Q: What surface of the target does this binder cover? The target is a bacterial endoribonuclease L-PSP, and the design is a 94-residue minibinder.

Target: MEQRKPVSSEPNHPTRAEAGPQEVRTEAAPAPVGPYSQGIAAAGPFLFAAGQVGLDPKTGKLAGEDVASQTRQALLNLKAVLEAGGTSLANVVKTTVFLADMKDFAAMNAVYREFFAADPAPARSCVQVAGLPLNALVEIEAVACYR

Starting binder: GKPLSEMTPAELERYFAAMYRNYLEDYDEGVEKHAGEADSAESKGLLAEARSLAAEIRALGDARSLGEKVDEFDEVATRFFKALFRDRERRAAQ

The predicted pose of the binder on its target:
């Protein structure tokens, strides 16, 4: 009896030759419960964007005292860097969100989903840290691909 | 504040219930700020679903039920903003 060779030992394995980033999903891991993907497969080249705090480039100060205002500005700053590098927020494949206090997760997440509404959403890590530059409440870094 | 590892079960219950109520209010504020942008059956349907969930969550008292339903709200809100993105793209193409 000849059995058809299974797809690799990694179920839901998108081909690496396809254009653009590809969402990876599996029922063998917890389903996403927010504006992120379990995984994104992508080919280079990549732009590695430095982490951004909510520093307003016009005033040189944090955009506000609350995490929502600072998240918005951080994402606008990332958007500007990505565009200067010839890509866009829609091509982001991975983000890392650093919070000063995890109690601010929902306020950050609410703003974050406005900026990453194109499919697929980036893979994401979110962690609380001991401190951030300028006593910021949030810092976000991103990796983007090109289309 | 007090580390979670030092909290009694009753303190943990109050802590997580309060946390999830705050999550809902932040999420709902974000949805409601953009409610007027919903102009497709898809986005209007998701808005109605989000509003129904918010009302349901506000009636809950225990942290487990709150957490489960707030996670559901988060998923609906994510789909809502994806639908709004599609609405904006459609308008821009006209």
């Amino acid at each position: 009896m000849e059995q058809r060779k299974p797809v690799s030992s990694e179920p839901n394995h998108p081909t690496r030759a396809e254009a653009g980033p590809q969402e990876v999903r599996t029922e063998a891991a917890p389903a996403p419960v927010g504006p992120y993907s379990q995984g994104i497969a992508a080919a280079g080249p990549f732009l590695f964007a430095a982490g951004q705090v909510g520093l307003d480039p016009k005033t040189g100060k944090l955009a506000g005292e609350d995490v929502a205002s600072q998240t918005r500005q951080a994402l606008l700053n990332l958007k500007a860097v990505l565009e200067a590098g010839g890509t866009s927020l829609a091509n982001v494949v991975k983000t890392t969100v650093f919070l000063a206090d995890m109690k601010d997760f929902a306020a950050m997440n609410a703003v974050y989903r406005e900026f990453f509404a194109a499919d697929p959403a980036p893979a994401r890590s979110c962690v609380q840290v001991a401190g951030l530059p300028l006593n910021a409440l949030v810092e976000i870094e991103a990796v983007a691909c090109y289309r | 504040g007090k580390p979670l590892s030092e909290m009694t079960p009753a303190e943990l219950e109050r802590y997580f219930a309060a946390m999830y109520r705050n999550y809902l209010e932040d999420y709902d504020e974000g949805v409601e700020k953009h409610a007027g942008e919903a102009d497709s059956a898809e986005s209007k349907g998701l808005l109605a679903e989000a509003r129904s969930l918010a009302a349901e969550i506000r009636a809950l008292g225990d942290a487990r039920s709150l957490g489960e339903k707030v996670d559901e709200f988060d998923e609906v809100a994510t789909r809502f903003f994806k639908a709004l993105f599609r609405d904006r793209e459609r308008r821009a193409a006209q």

A: It covers a helical stretch of the target from F105 to E114, plus loop residues V33 to P35 and A117 to D119. Small alanines lie there among polar and charged groups, facing the binder's first and third helices. Every structure and outcome here is computed, and none is measured. Each variant is compared with the template it is made from, the best design so far.

Q: Could Y27L cost the binder some of its grip?

A: Yes, the predicted grip loosens sharply. Y27, in the first helix, rests on target A106 and hydrogen-bonds to N109. Leucine's side chain cannot make that bond, and no reliable pose emerges.

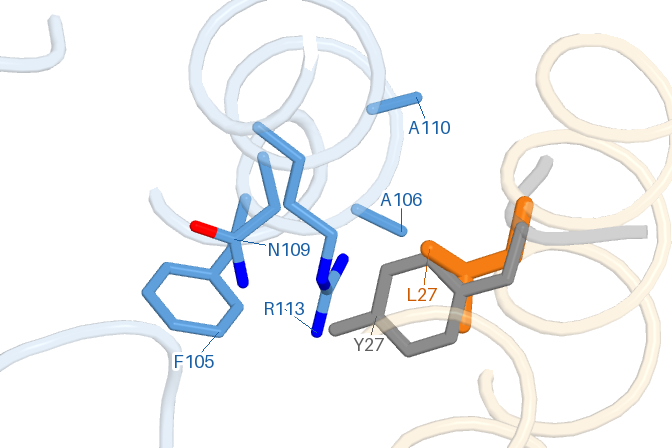
Y27L near target A106 and N109, with the old side chain gray, the new one orange and target residues blue. Throughout, dashed lines are the polar contacts of just the one model drawn; a bond that most other predictions lack is treated as absent in the text.

Q: Is A77T affinity-enhancing, affinity-reducing or neutral?

A: Strongly affinity-reducing, by prediction. A77, in the third helix, sits against target R113. With threonine the binder's placement is uncertain, perhaps because a larger side chain crowds that spot.

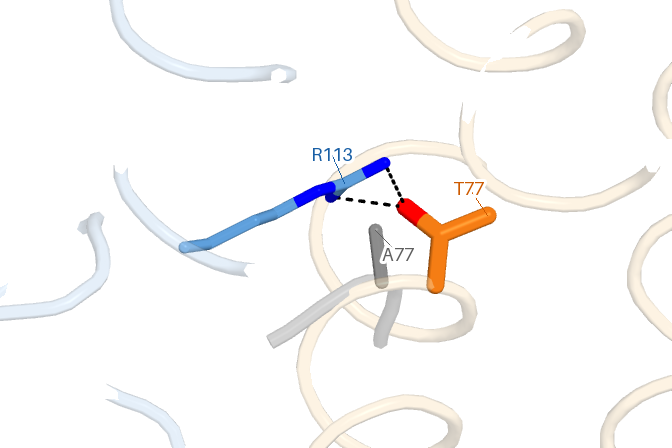
A77T beside target R113.

Q: Quick check on Y27F: gain, loss or wash?

A: A large predicted loss. Phenylalanine keeps the ring but lacks the hydroxyl, and the complex has no dependable arrangement. That suggests the hydrogen bond to target N109 matters.

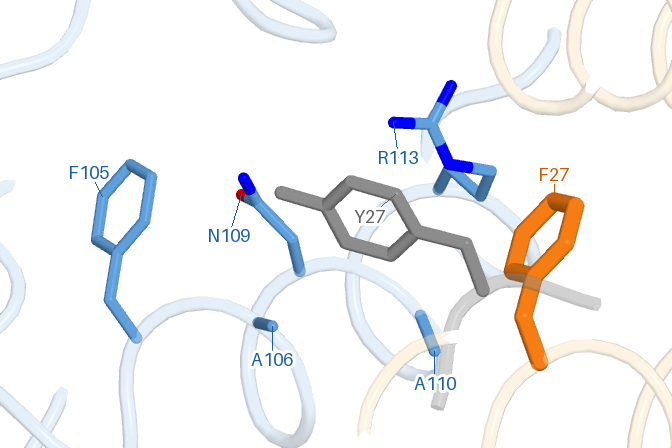
Y27F with target A106, N109 and A110.

Q: Would D26I make a stronger or weaker candidate?

A: Much stronger, as modelled, and it becomes the template. Both side chains at this first-helix position touch target A106 and A107. Those methyl groups probably suit a nonpolar isoleucine better than a carboxylate, which is costly to shield from water.

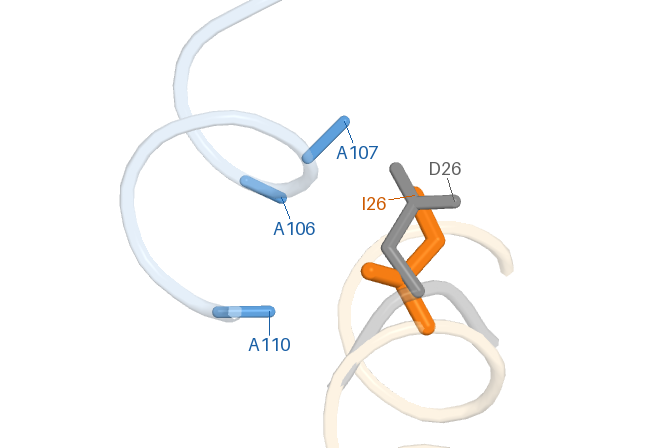
D26I facing target A106, A107 and A110.

Q: Could Y23H loosen the binder's hold?

A: Yes, the computed hold is far weaker. Y23, in the first helix, leans on target A106, whereas histidine gives no trustworthy pose. Its shorter, polar side chain may cover the alanine poorly.

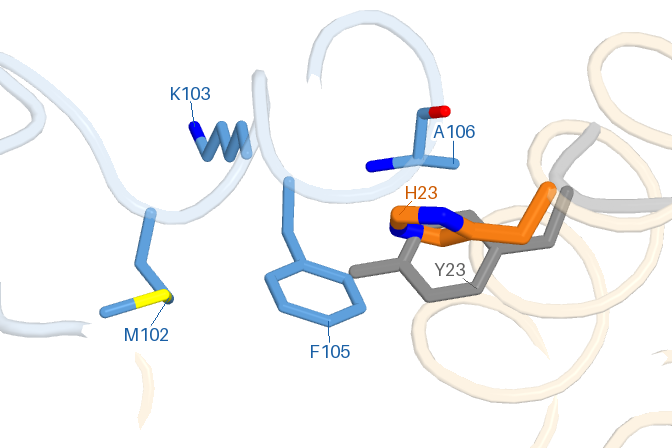
Y23H laid onto the template's pose, near target M102, F105 and A106.

Q: How would you classify Y15F?

A: As greatly reducing predicted affinity. Neither residue at this first-helix position touches the target consistently, so the contacts do not explain it.

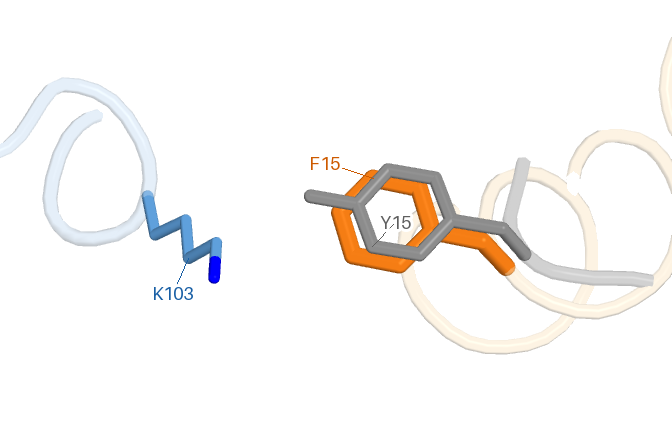
Y15F shown with target K103.

Q: Is Y23Q+Y27F a gain, a loss or a wash?

A: A heavy computed loss. Q23 still meets target A106, and F27 lies against target A106 and A110, but the bond to N109 is gone. Y27F alone fares badly on the starting design, so the share due to Y23Q is unclear.

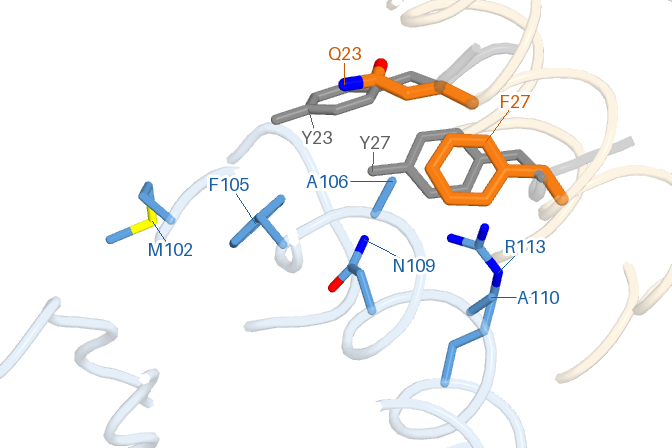
Y23Q+Y27F near target A106, N109 and A110.

Q: Stronger or weaker with F85Y?

A: Stronger, the prediction says, and it joins D26I in the template. This third-helix ring covers target A117 and A118 either way, while binder Y27 gains contact with target A110. The hydroxyl may suit a partly exposed edge, though no new hydrogen bond to the target appears.

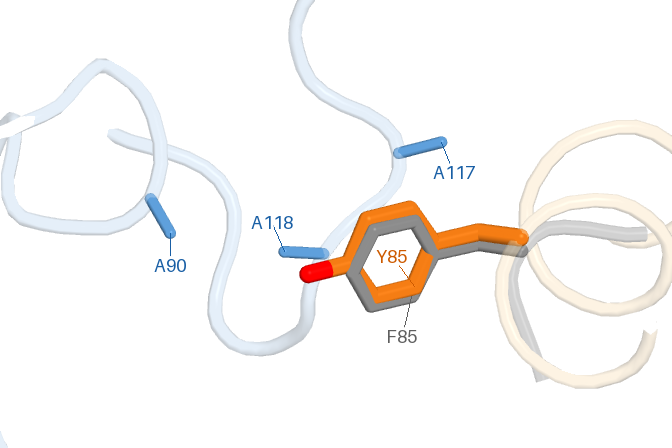
F85Y near target A90, A117 and A118.

Q: Could F81L cost some grip?

A: Yes, a great deal in the model. F81, in the third helix, lies across target R113 and E114. Leucine yields no convincing pose, and may lack the broad face needed to cover their carbon chains.

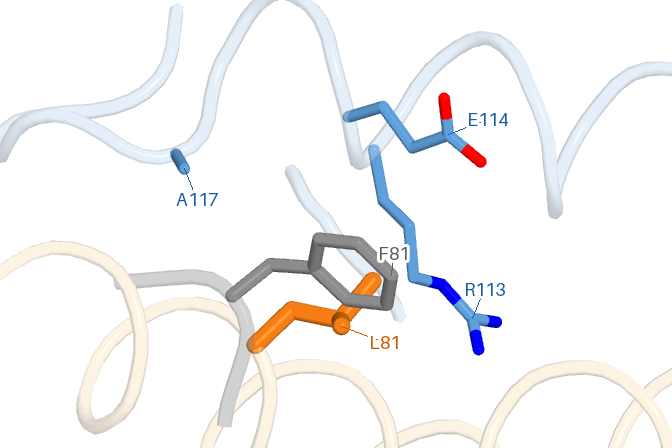
F81L with target R113, E114 and A117.

Q: Does Y27N enhance affinity, reduce it or leave it alone?

A: It reduces predicted affinity severely. Asparagine keeps contact with target A110 and hydrogen-bonds to R113, but gives up A106 and N109. Binder D74 also loses its bond to target N109, and binder D71 leaves target V33. Polarity apparently cannot replace tyrosine's reach.

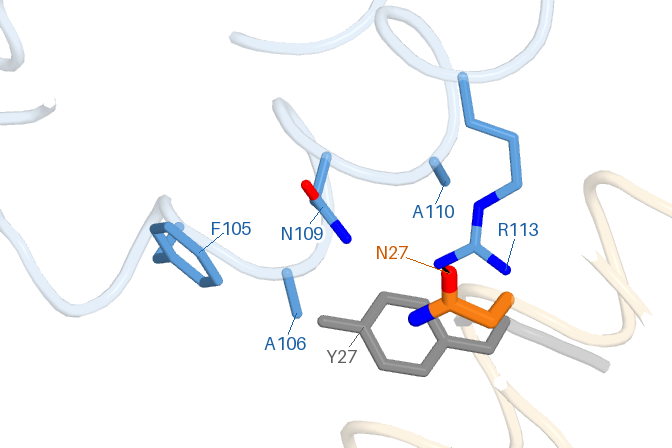
Y27N among target A106, N109, A110 and R113.

Q: And A77L: gain, loss or wash?

A: A large modelled loss. Leucine still touches target R113, but binder Y27 comes away from target A110. Together with the threonine result, this suggests there is little room beyond a methyl group.

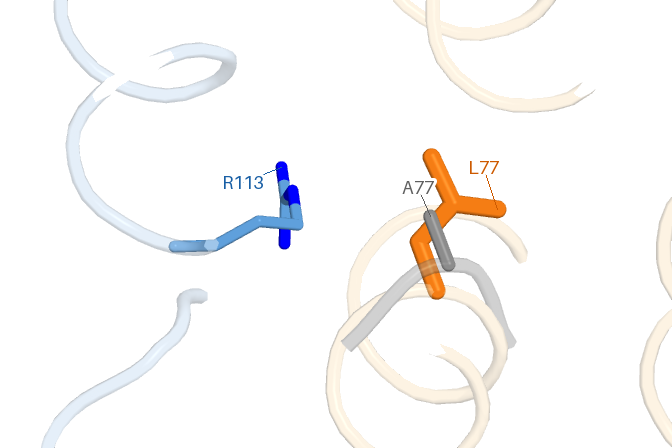
A77L next to target R113.

Q: Would I26N+H34V be a stronger or weaker candidate?

A: Far weaker by prediction, with no reliable placement. It puts a polar group where I26 meets target A106 and A107, and removes the first-helix histidine that touches and hydrogen-bonds to target E114. Either mutation, or both, could be responsible.

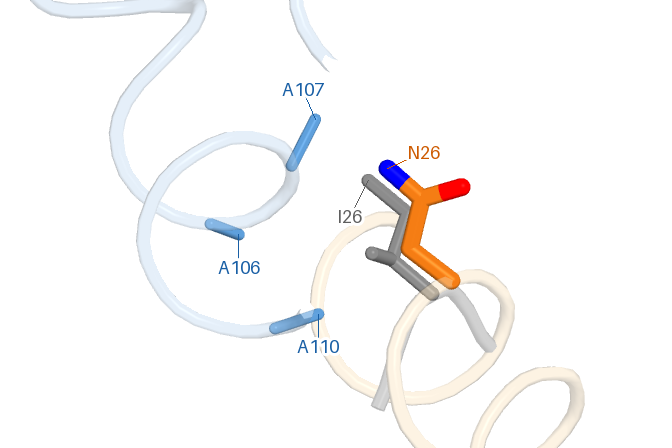
I26N near target A106 and A107, with the variant laid onto the template's pose.

Q: Could D71E+K82R weaken the grip?

A: Yes, the expected grip loosens. In the third helix, E71 only grazes target V33, where D71 sits snugly. R82 keeps the salt bridge to target D119 but leaves A117. Binder R86 loses its own bridge to D119, and binder Y27 parts from target A110. The two mutations' effects cannot be separated.

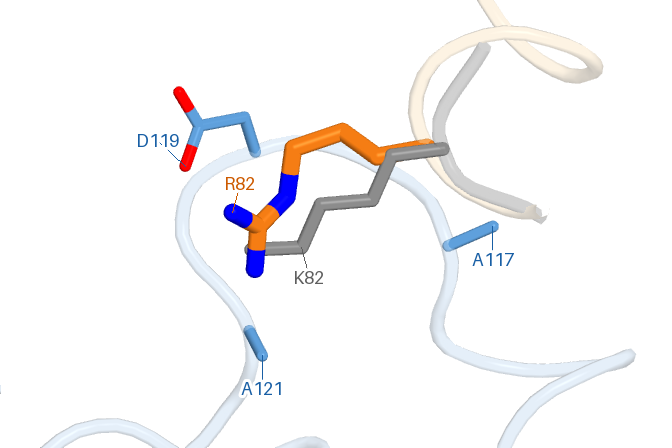
K82R beside target A117 and D119.

Q: Which class does Y27I fall in?

A: Strongly affinity-reducing, as computed. Isoleucine just brushes target A110, without tyrosine's contacts to A106 and N109. The binder shifts, and its D71 and A77 leave target V33 and R113 respectively, while its D74 loses the bond to N109. Tyrosine thus seems to help seat the third helix too.

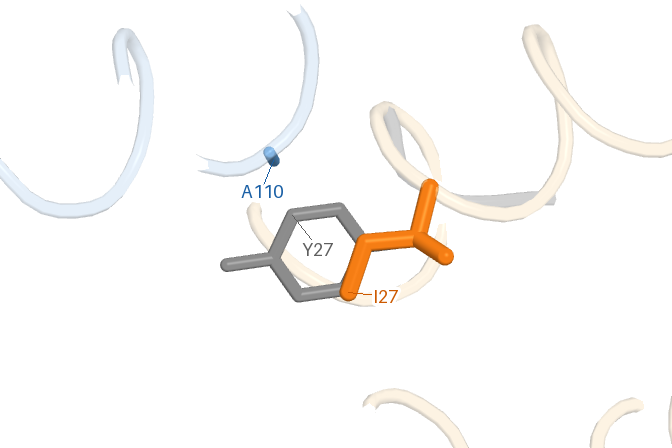
Y27I near target A110, with the old binder laid onto the new pose.

Q: Quick check on F81Y: gain, loss or wash?

A: A steep predicted loss. The ring's fit against target R113 and E114 gives way to an uncertain pose. Since leucine also fares badly, the site may need a flat ring with nothing added at its tip.

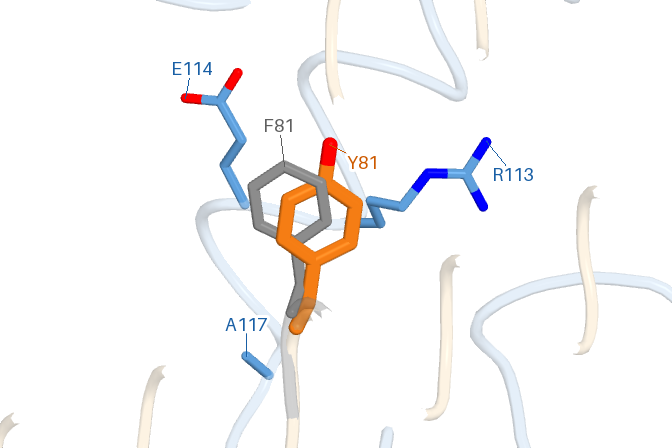
F81Y laid onto the template's pose, by target R113, E114 and A117.

Q: Is T78N a stronger or weaker candidate?

A: Weaker, in the model. Like threonine at this third-helix position, asparagine touches target P35 and hydrogen-bonds to R113, and it adds a bond to the G34 backbone. But binder I26 loses target A107, and binder D74 its bond to target N109, which may outweigh the addition.

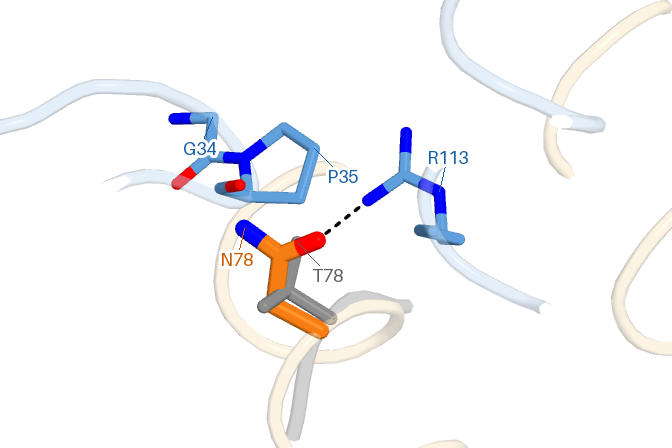
T78N with target G34, P35 and R113.

Q: Could Y23R cost the binder any grip?

A: No, the predicted grip stays about the same, and the template keeps tyrosine. Arginine also rests on target A106, though binder I26 loses target A107. Its long carbon chain may supply coverage that histidine cannot.

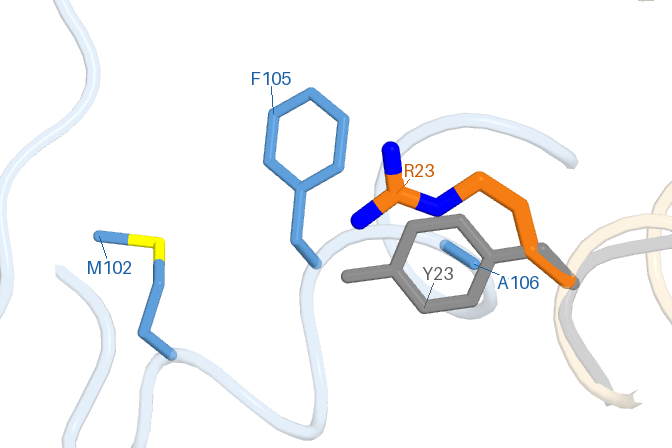
Y23R near target M102, F105 and A106.

Q: Is G30S+E75N enhancing, reducing or neutral?

A: Affinity-enhancing by prediction, and both mutations enter the template. In the first helix, S30 lightly touches target A110 and E114, where glycine has no steady contact. In the third, E75 only skims target P32 and G34, whereas N75 makes a backbone-to-backbone hydrogen bond with target V33, so its side chain's role is presumably indirect. Binder I26 and Y27 lose target A107 and A110 respectively. Neither mutation can be credited alone.

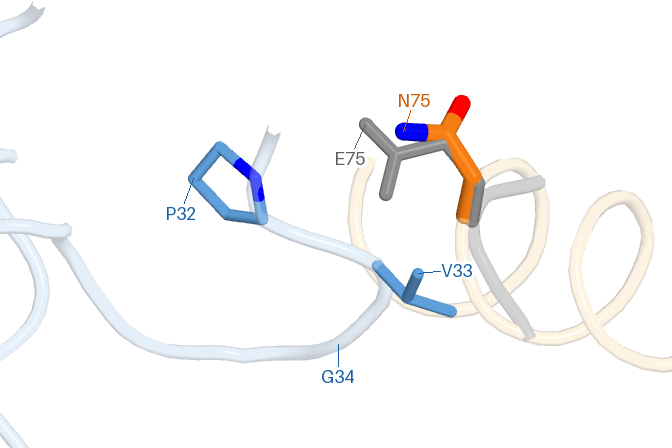
E75N beside target P32, V33 and G34.

Q: Which design ranks best overall?

A: The one carrying D26I+G30S+E75N+F85Y. It ranks far above the start, with a confidently predicted interface.

Its sequence: GKPLSEMTPAELERYFAAMYRNYLEIYDESVEKHAGEADSAESKGLLAEARSLAAEIRALGDARSLGEKVDEFDNVATRFFKALYRDRERRAAQ

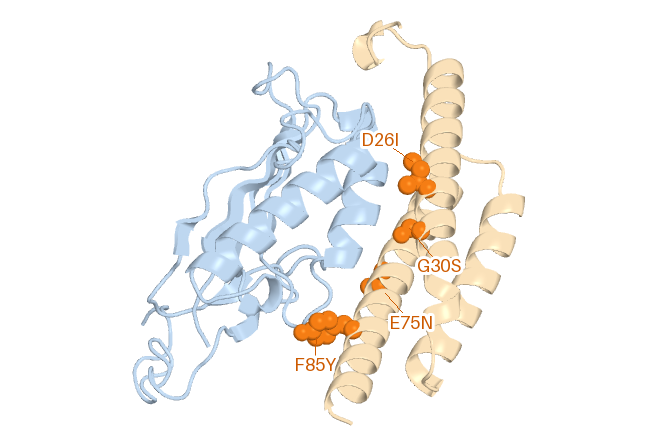
The final complex, with the target pale blue, the binder pale orange and side chains that differ from the start as orange spheres.

Q: What does this target want from a binder?

A: On the binder's first helix, the predictions favor nonpolar isoleucine at 26 against target A106, and tyrosine at 27 to reach target N109. Position 23 accepts a long side chain, tyrosine or arginine.

On the third helix, they favor small alanine at 77 and phenylalanine at 81 against target R113, threonine at 78 bonding to it, and tyrosine at 85 over target A117 and A118. Binder S30 and N75 are favored as a pair. The best model also keeps salt bridges from binder D74 to target R113, and from binder K82 and R86 to target D119.

The predictions disfavor added bulk at binder position 77, histidine at 23, leucine or tyrosine at 81, and every replacement tried at 27. They also warn against treating phenylalanine and tyrosine as interchangeable: the hydroxyl is preferred at 15, 27 and 85, and penalized at 81.